# Fitting a nanobody to the immunity protein Imm1

The starting design is a 119-residue nanobody that sits across helices and neighbouring strands of Imm1, an immunity protein from Amycolatopsis. All structures and binding outcomes here are computed, not measured.

Target sequence: MLNAELFIDAAHEHRLRLLAERVVEQLRVAGFAVPATATEAGGVEVEVKKMRYAPGVFLHWYVHPSWIRQVVGHTIAGESDHPDTLRFGAVEAAMEEALVKVVQALGFTAHHHEYPDWSGWEVRDPAEEQETP

Starting design: QVQLVESGGGLVQAGGSLRLSCGASGTNFFIYSMGWYRQASGKQRELVASIKNSGITYYADSVKGRFTISRDNAKNTVYLQMNSLKPEDTAVYYCKAVVYNLFSRDNYWGQGTQVTVSS

Folding the sequences together gives this model.
Amino acid sequence: MLNAELFIDAAHEHRLRLLAERVVEQLRVAGFAVPATATEAGGVEVEVKKMRYAPGVFLHWYVHPSWIRQVVGHTIAGESDHPDTLRFGAVEAAMEEALVKVVQALGFTAHHHEYPDWSGWEVRDPAEEQETP
Amino acid sequence: QVQLVESGGGLVQAGGSLRLSCGASGTNFFIYSMGWYRQASGKQRELVASIKNSGITYYADSVKGRFTISRDNAKNTVYLQMNSLKPEDTAVYYCKAVVYNLFSRDNYWGQGTQVTVSS
């Protein structure tokens, strides 16, 4: 199996990494936390995916992991409708909506994907799409 | 470990309706979202609909207005109401759950249920 059949080429990957850098910069200016590892600190993850079947720049918002531990604990205790769990869902929904609206206001487009292995919001720059051959 | 069991598939005439169910069982997990994917013979598995624990839903464009996903959190069960069925809806339908454990976010899949829509 050749790497060229699994991954996009270097020029394409470079364009995605430049887009990701602009998105990170603009999200930080807009007031989002974009830490090095959002799954450990909470906040926004901006990820470059280079697999040929699903390449792109993708956004994820993560609640701080301490909240995950709390909701898992409530489920183990048989308290699946605990107010803390309901609050977690509401906050995550609000933050995802806010993230999408902000990137759209900054001039990007946002597209939701659910692939078999993962899901997320792809961000694209319409100006760059018009330059594709 | 989470186990997902689908039910409600079968043969139906075009224009008909089916309701799929998927129950989740297991221990030590929080189900973040549940959803349905389908795979027609010779094609890639594709999203049909998903629903987060918050109630937020996503639908494939090809099923909007015809299919409705819903969730019963008390039973850890997701439903797919499929109305106005078309022959192109013929596929194996798979239940998917996105689950948080203490340190990970993992996907779990059911074994699938066949839906066949005849003209």

Numbering runs sequentially along each chain and follows no antibody scheme. In the binder's first binding loop, CDR1, Phe30 lies against target Val71, Val72, Thr85 and Phe88, while Tyr32 hydrogen-bonds to target Glu92. In CDR2, Ser50 hydrogen-bonds to target Glu114, and Lys52 and Tyr58 engage target Glu96. CDR3 rests Tyr100 and Leu102 on the helix carrying target Ile68 and Val72, and the framework covers target Glu114 to Pro116.

Each candidate is compared with the parent sequence, meaning the best design so far.

## CDR2 and its neighbours on the helices

What does swapping asparagine 53 to phenylalanine do to the binder's affinity for Imm1?

Prediction: It raises it greatly. Asn53 in CDR2 only grazes target Thr85, Phe88 and Gly89, whereas Phe53 settles against Thr85. The larger, nonpolar ring probably buries helix surface that the small amide leaves open. This candidate becomes the parent sequence.

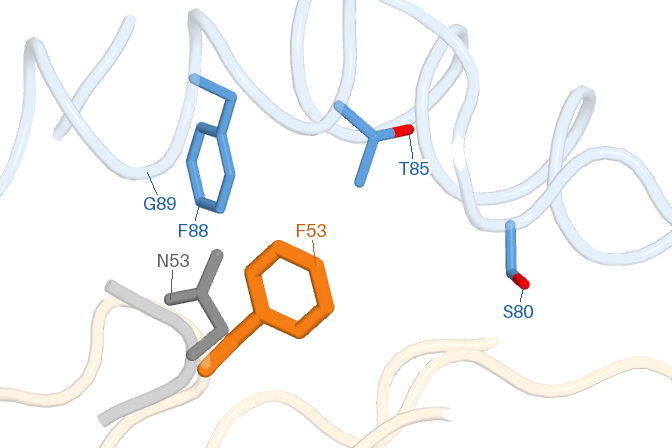
Asparagine 53 to phenylalanine near target Thr85, Phe88 and Gly89, with the old side chain gray, the new one orange and target residues blue. Here and below, any dashes link polar atoms that lie close in one sampled model; the discussion ignores those that don't recur across predictions.

True or false: swapping tyrosine 32 to glutamate, serine 50 to alanine and isoleucine 56 to valine weakens the binder.

Prediction: True, it becomes weaker. Binder Tyr32 touches target Phe88 and hydrogen-bonds to Glu92, but Glu32 puts a negative charge beside that same acid. Binder Ala50 touches target Glu114 without serine's hydrogen bond, and the shorter Val56 hardly reaches target Ala93. Repulsion and lost hydrogen bonds are plausible causes, though their shares cannot be separated. The parent sequence stays.

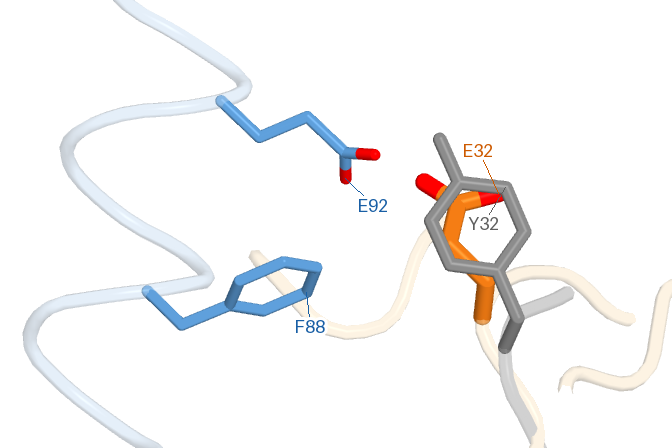
Tyrosine 32 to glutamate, with target Phe88 and Glu92.

## Aromatic side chains across the binding loops

What happens to binding in the candidate that swaps tyrosine 100 to phenylalanine?

Prediction: It likely stays put. Either ring at this CDR3 position leans on target Ile68, so the hydroxyl appears to add little to a nonpolar contact. The swap is not carried forward.

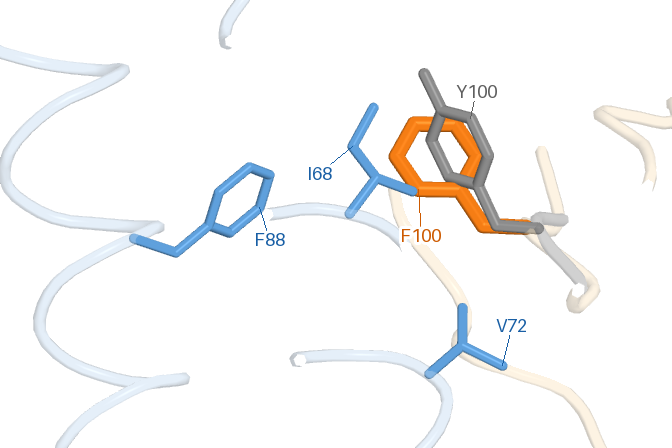
Tyrosine 100 to phenylalanine, with target Ile68, Val72 and Phe88.

Is binding increased, decreased or unchanged by swapping phenylalanine 29 to tryptophan, tyrosine 58 to leucine and tyrosine 100 to phenylalanine?

Prediction: Sharply decreased. Binder Tyr58 hydrogen-bonds to target Glu96 and lies against His112. Leu58 touches target His112 and Glu114 but has no hydroxyl to offer Glu96. In CDR1, either ring at position 29 merely brushes target Thr75. Binder Phe100, here touching target Ile68 and Phe88, is neutral alone. Suspicion therefore falls on position 58, and the parent sequence is kept.

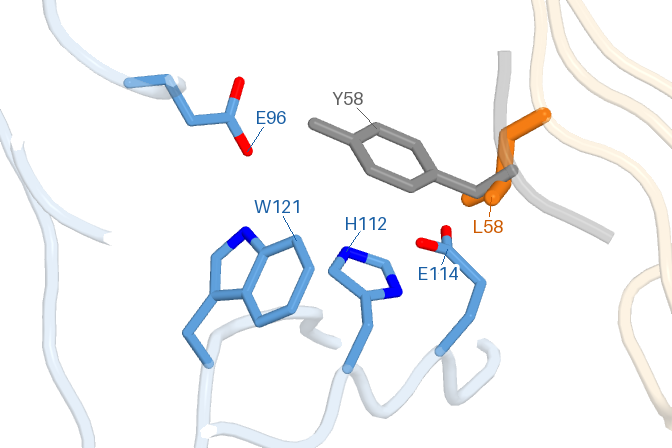
Tyrosine 58 to leucine, with target Glu96, His112, Glu114 and Trp121.

Would swapping tyrosine 58 to tryptophan, lysine 96 to glutamate and asparagine 101 to aspartate compromise the binder's hold?

Prediction: Yes, it likely would. Binder Trp58 meets target His112 and Glu114 but gives up the hydrogen bond to target Glu96, and binder Ser50 loses its bond to Glu114. In CDR3, the binder's own Lys96 bonds to the backbone of target Pro116, while its replacement finds no lasting partner. Binder position 101 skims target Val72 before and after. Lost hydrogen bonds and extra negative charge facing an acidic surface could both contribute. None of the swaps is kept.

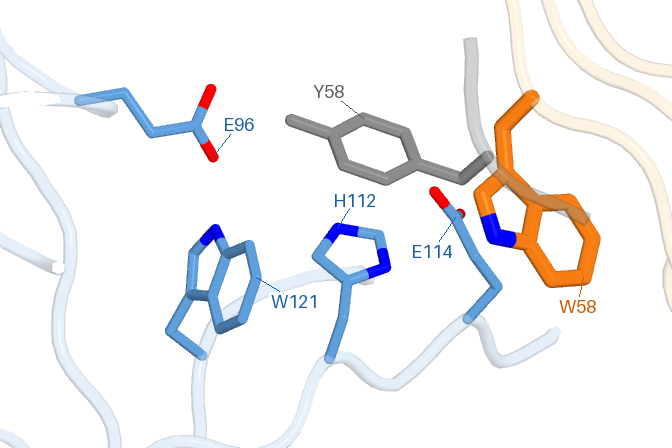
Tyrosine 58 to tryptophan, with target Glu96, His112, Glu114 and Trp121.

What is the verdict on asparagine 28 to threonine with tyrosine 58 to histidine: tighter, looser or the same binding?

Prediction: Looser. Binder His58 hydrogen-bonds to target His112 and touches Trp121, but the link to target Glu96 is gone. In CDR1, Thr28 retains little of Asn28's contact with target Ile76. Leucine, tryptophan and histidine at position 58 all miss Glu96, suggesting that the placement of tyrosine's hydroxyl matters. The parent sequence stands.

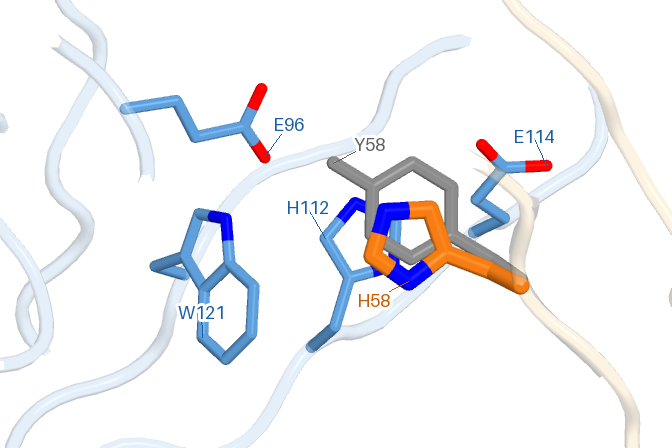
Tyrosine 58 to histidine, with target Glu96, His112 and Trp121.

## Along the target helix from Ile68 to Ile76

What does swapping phenylalanine 29 to tyrosine and tyrosine 100 to leucine do to affinity?

Prediction: Nothing meaningful; affinity holds steady. Binder Leu100 takes over the contact with target Ile68, which suggests that a ring is unnecessary there. Position 29 still only skirts target Thr75, and binder Phe30 shifts from target Val72 toward Thr75 and Thr85. Neither swap is adopted.

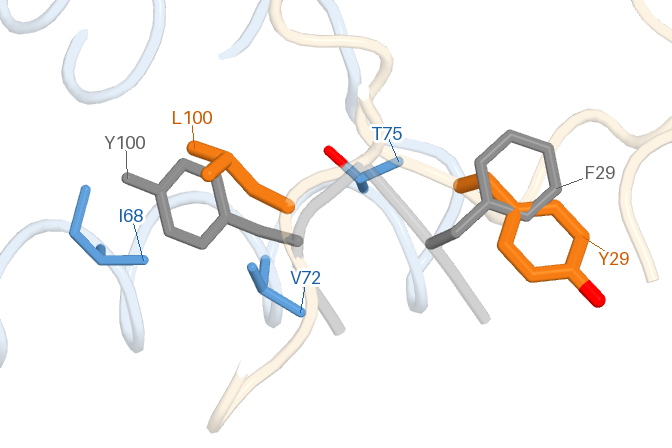
Tyrosine 100 to leucine and phenylalanine 29 to tyrosine, with target Ile68, Val72 and Thr75.

True or false: asparagine 28 to threonine, on its own, makes the nanobody a weaker binder.

Prediction: False; its binding barely shifts. Binder Asn28 rests on target Ile76, while Thr28 only grazes Thr75 and Ile76, so this contact seems dispensable. That points to histidine 58 as the likely cause of the earlier paired loss. The parent sequence keeps Asn28.

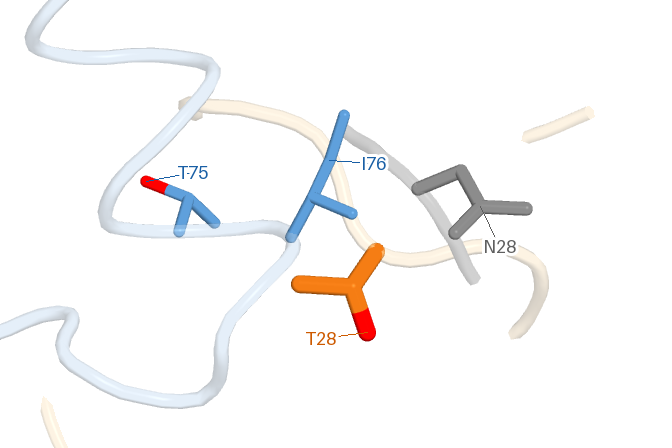
Asparagine 28 to threonine, with target Thr75 and Ile76.

## CDR2 at the glutamates, CDR3 at the helix

What happens to binding when the swaps are serine 50 to aspartate and lysine 52 to isoleucine?

Prediction: It likely falls a long way. Binder Ser50 hydrogen-bonds to target Glu114, and Lys52 forms a salt bridge with target Glu96. Neither replacement holds a stable contact. Binder Tyr58 and Lys96 also lose their hydrogen bonds to the target. Removing a positive charge while adding a negative one probably suits this acidic patch poorly. The candidate is set aside.

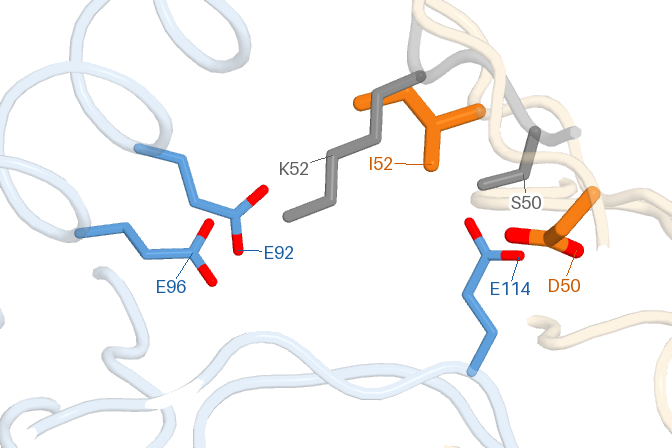
Lysine 52 to isoleucine and serine 50 to aspartate, with target Glu92, Glu96 and Glu114.

Is binding increased, decreased or unchanged by swapping lysine 52 to leucine, phenylalanine 53 to histidine and tyrosine 58 to histidine?

Prediction: Greatly decreased. In the parent sequence, Lys52 and Tyr58 hold target Glu96 while Phe53 covers target Thr85. The candidate cannot be placed reliably on Imm1, so its contacts offer no explanation. Disturbing so much of CDR2 at once is a reasonable guess at the cause, and the parent sequence remains.

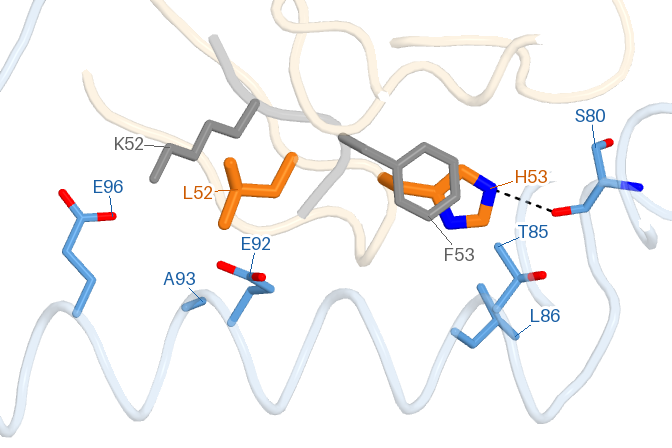
Phenylalanine 53 to histidine and lysine 52 to leucine, with target Thr85, Leu86, Glu92 and Glu96.

Would serine 50 to asparagine, together with tyrosine 100 to isoleucine, compromise the hold on Imm1?

Prediction: Yes, it probably would. Binder Asn50 still hydrogen-bonds to target Glu114 and now presses against it, and Ile100 still meets target Ile68. Elsewhere, binder Tyr32 loses touch with target Phe88. These contacts do not clearly explain the loss, although serine may simply fit its space better. Neither swap is kept.

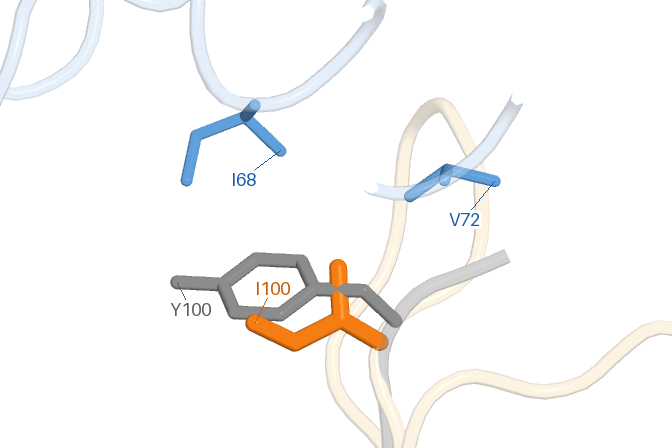
Tyrosine 100 to isoleucine, with target Ile68 and Val72.

What is the verdict on serine 50 to leucine, tyrosine 100 to asparagine and leucine 102 to serine: tighter, looser or the same?

Prediction: Much looser. No dependable bound arrangement emerges, so any reason must come from the old contacts. A leucine side chain cannot reproduce binder Ser50's hydrogen bond to target Glu114. Small polar residues also seem poor substitutes where binder Tyr100 covers target Ile68 and binder Leu102 covers target Val72 and Ile76. The parent sequence is unchanged.

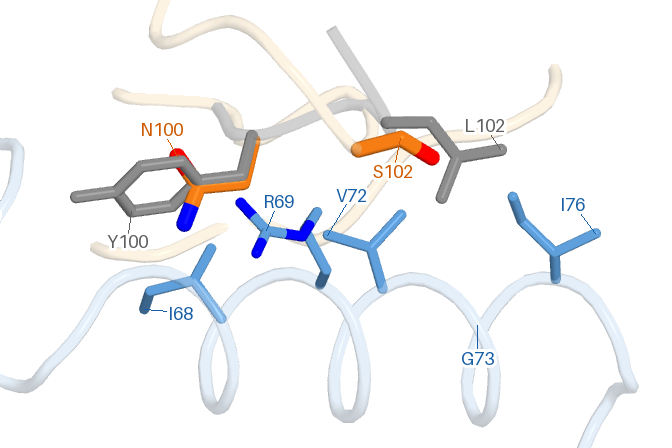
Leucine 102 to serine and tyrosine 100 to asparagine, laid onto the parent sequence's pose, with target Ile68, Arg69, Val72 and Ile76.

## Around the target helix from Thr85 to Glu96

What does swapping tyrosine 32 to histidine, serine 54 to glycine and asparagine 107 to isoleucine do to affinity?

Prediction: It raises it. With a smaller ring, binder His32 preserves tyrosine's contact with target Phe88 and its hydrogen bond to Glu92. Gly54 in CDR2 eases away from target Gly89, and Ile107 in CDR3 lies against target Asp117, which Asn107 scarcely reaches. Binder Phe53 and Ile56 gain contact with target Leu86 and Glu96, respectively. The loops may seat more snugly, but no single swap can take the credit. All three enter the parent sequence.

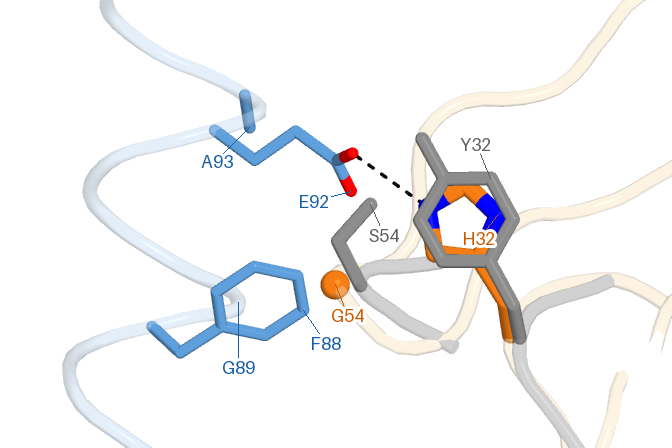
Tyrosine 32 to histidine and serine 54 to glycine, with target Phe88, Gly89 and Glu92.

True or false: swapping phenylalanine 29 to tyrosine, histidine 32 to arginine and tyrosine 100 to phenylalanine weakens the binder.

Prediction: True, it becomes weaker. Binder Arg32 makes a salt bridge with target Glu92 but loses histidine's close fit against Phe88 and Glu92. Binder positions 29 and 100 meet target Thr75 and Ile68 much as before, and both swaps appear in earlier neutral candidates. Arginine is thus the likeliest cause, suggesting that a complementary charge does not make up for a well-seated ring here. The parent sequence stays.

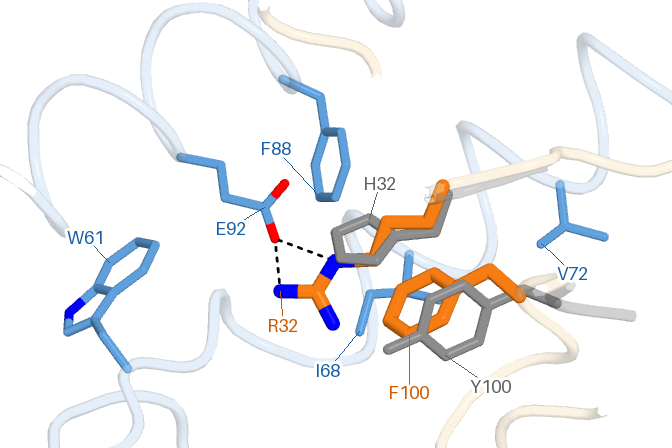
Histidine 32 to arginine and tyrosine 100 to phenylalanine, with target Ile68, Phe88 and Glu92.

What happens to binding in the candidate combining phenylalanine 29 to tyrosine with isoleucine 56 to threonine?

Prediction: It likely goes up. Binder Ile56 presses on target Ala93 and Glu96, whereas Thr56 only brushes them. Binder Tyr29 remains at the fringe of target Thr75, and Phe30 trades target Val72 for Thr75 and Thr85. The contacts give no clear reason for the gain, though a smaller, polar residue may be more comfortable beside charged Glu96. Both swaps are carried forward.

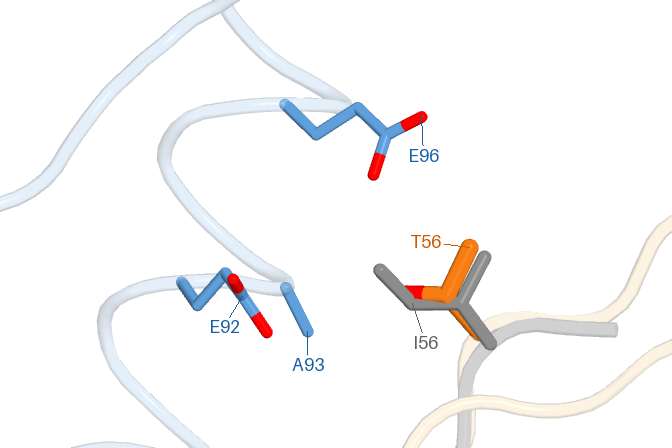
Isoleucine 56 to threonine, with target Glu92, Ala93 and Glu96.

Is binding increased, decreased or unchanged by swapping phenylalanine 30 to glycine?

Prediction: Steeply decreased. Binder Phe30 nestles among target Val71, Thr75, Thr85 and Phe88, bridging neighbouring helices. With glycine, the binder has no trustworthy placement. The loss belongs to this swap alone, probably because it removes a buried ring and perhaps because it makes CDR1 more flexible. The parent sequence keeps Phe30.

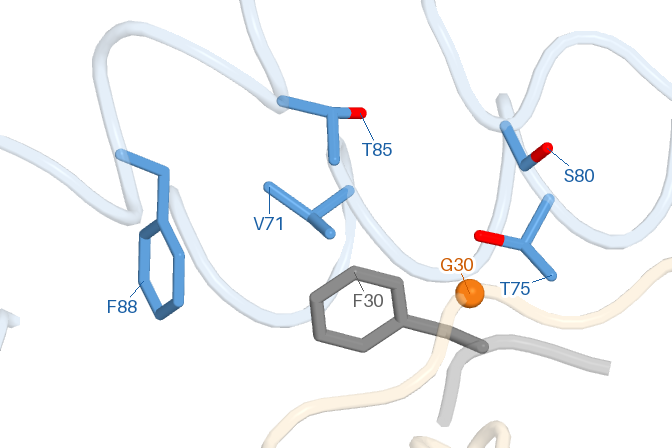
Phenylalanine 30 to glycine, with target Val71, Thr75, Thr85 and Phe88.

## The whole interface

The best design combines phenylalanine 29 to tyrosine, tyrosine 32 to histidine, asparagine 53 to phenylalanine, serine 54 to glycine, isoleucine 56 to threonine and asparagine 107 to isoleucine. It is predicted to bind far better than the starting design, with a confidently modelled interface.

Final design: QVQLVESGGGLVQAGGSLRLSCGASGTNYFIHSMGWYRQASGKQRELVASIKFGGTTYYADSVKGRFTISRDNAKNTVYLQMNSLKPEDTAVYYCKAVVYNLFSRDIYWGQGTQVTVSS

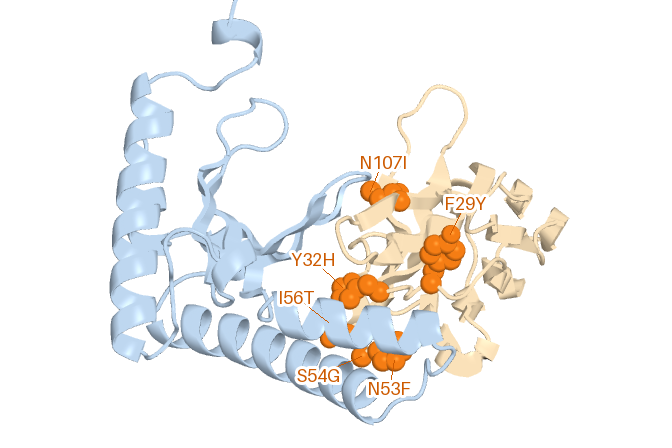
The final complex, with Imm1 pale blue, the binder pale orange and the side chains that differ from the start as orange spheres.

On the helices of Imm1, the predictions favor aromatic rings. Binder Phe30, between the helices, and Phe53, over target Thr85, Leu86 and Gly89, have the clearest support because each is tested alone. At binder position 32 they favor a ring that both touches target Phe88 and hydrogen-bonds to Glu92.

At the acidic patch, they favor well-placed hydrogen-bond donors and a positive charge: small Ser50 for target Glu114, and Lys52 with Tyr58 for target Glu96. This evidence comes from combined swaps, as does the support for binder Tyr29, Gly54, Thr56 and Ile107, and for keeping Lys96 and nonpolar Leu102. Binder position 28 tolerates threonine, and position 100 accepts phenylalanine or leucine.

The predictions argue against adding acidic side chains near the target's glutamates, removing the binder's partners for target Glu96 and Glu114, or replacing the hydrophobic side chains on the helices with small or polar ones at binder positions 30, 53, 100 and 102.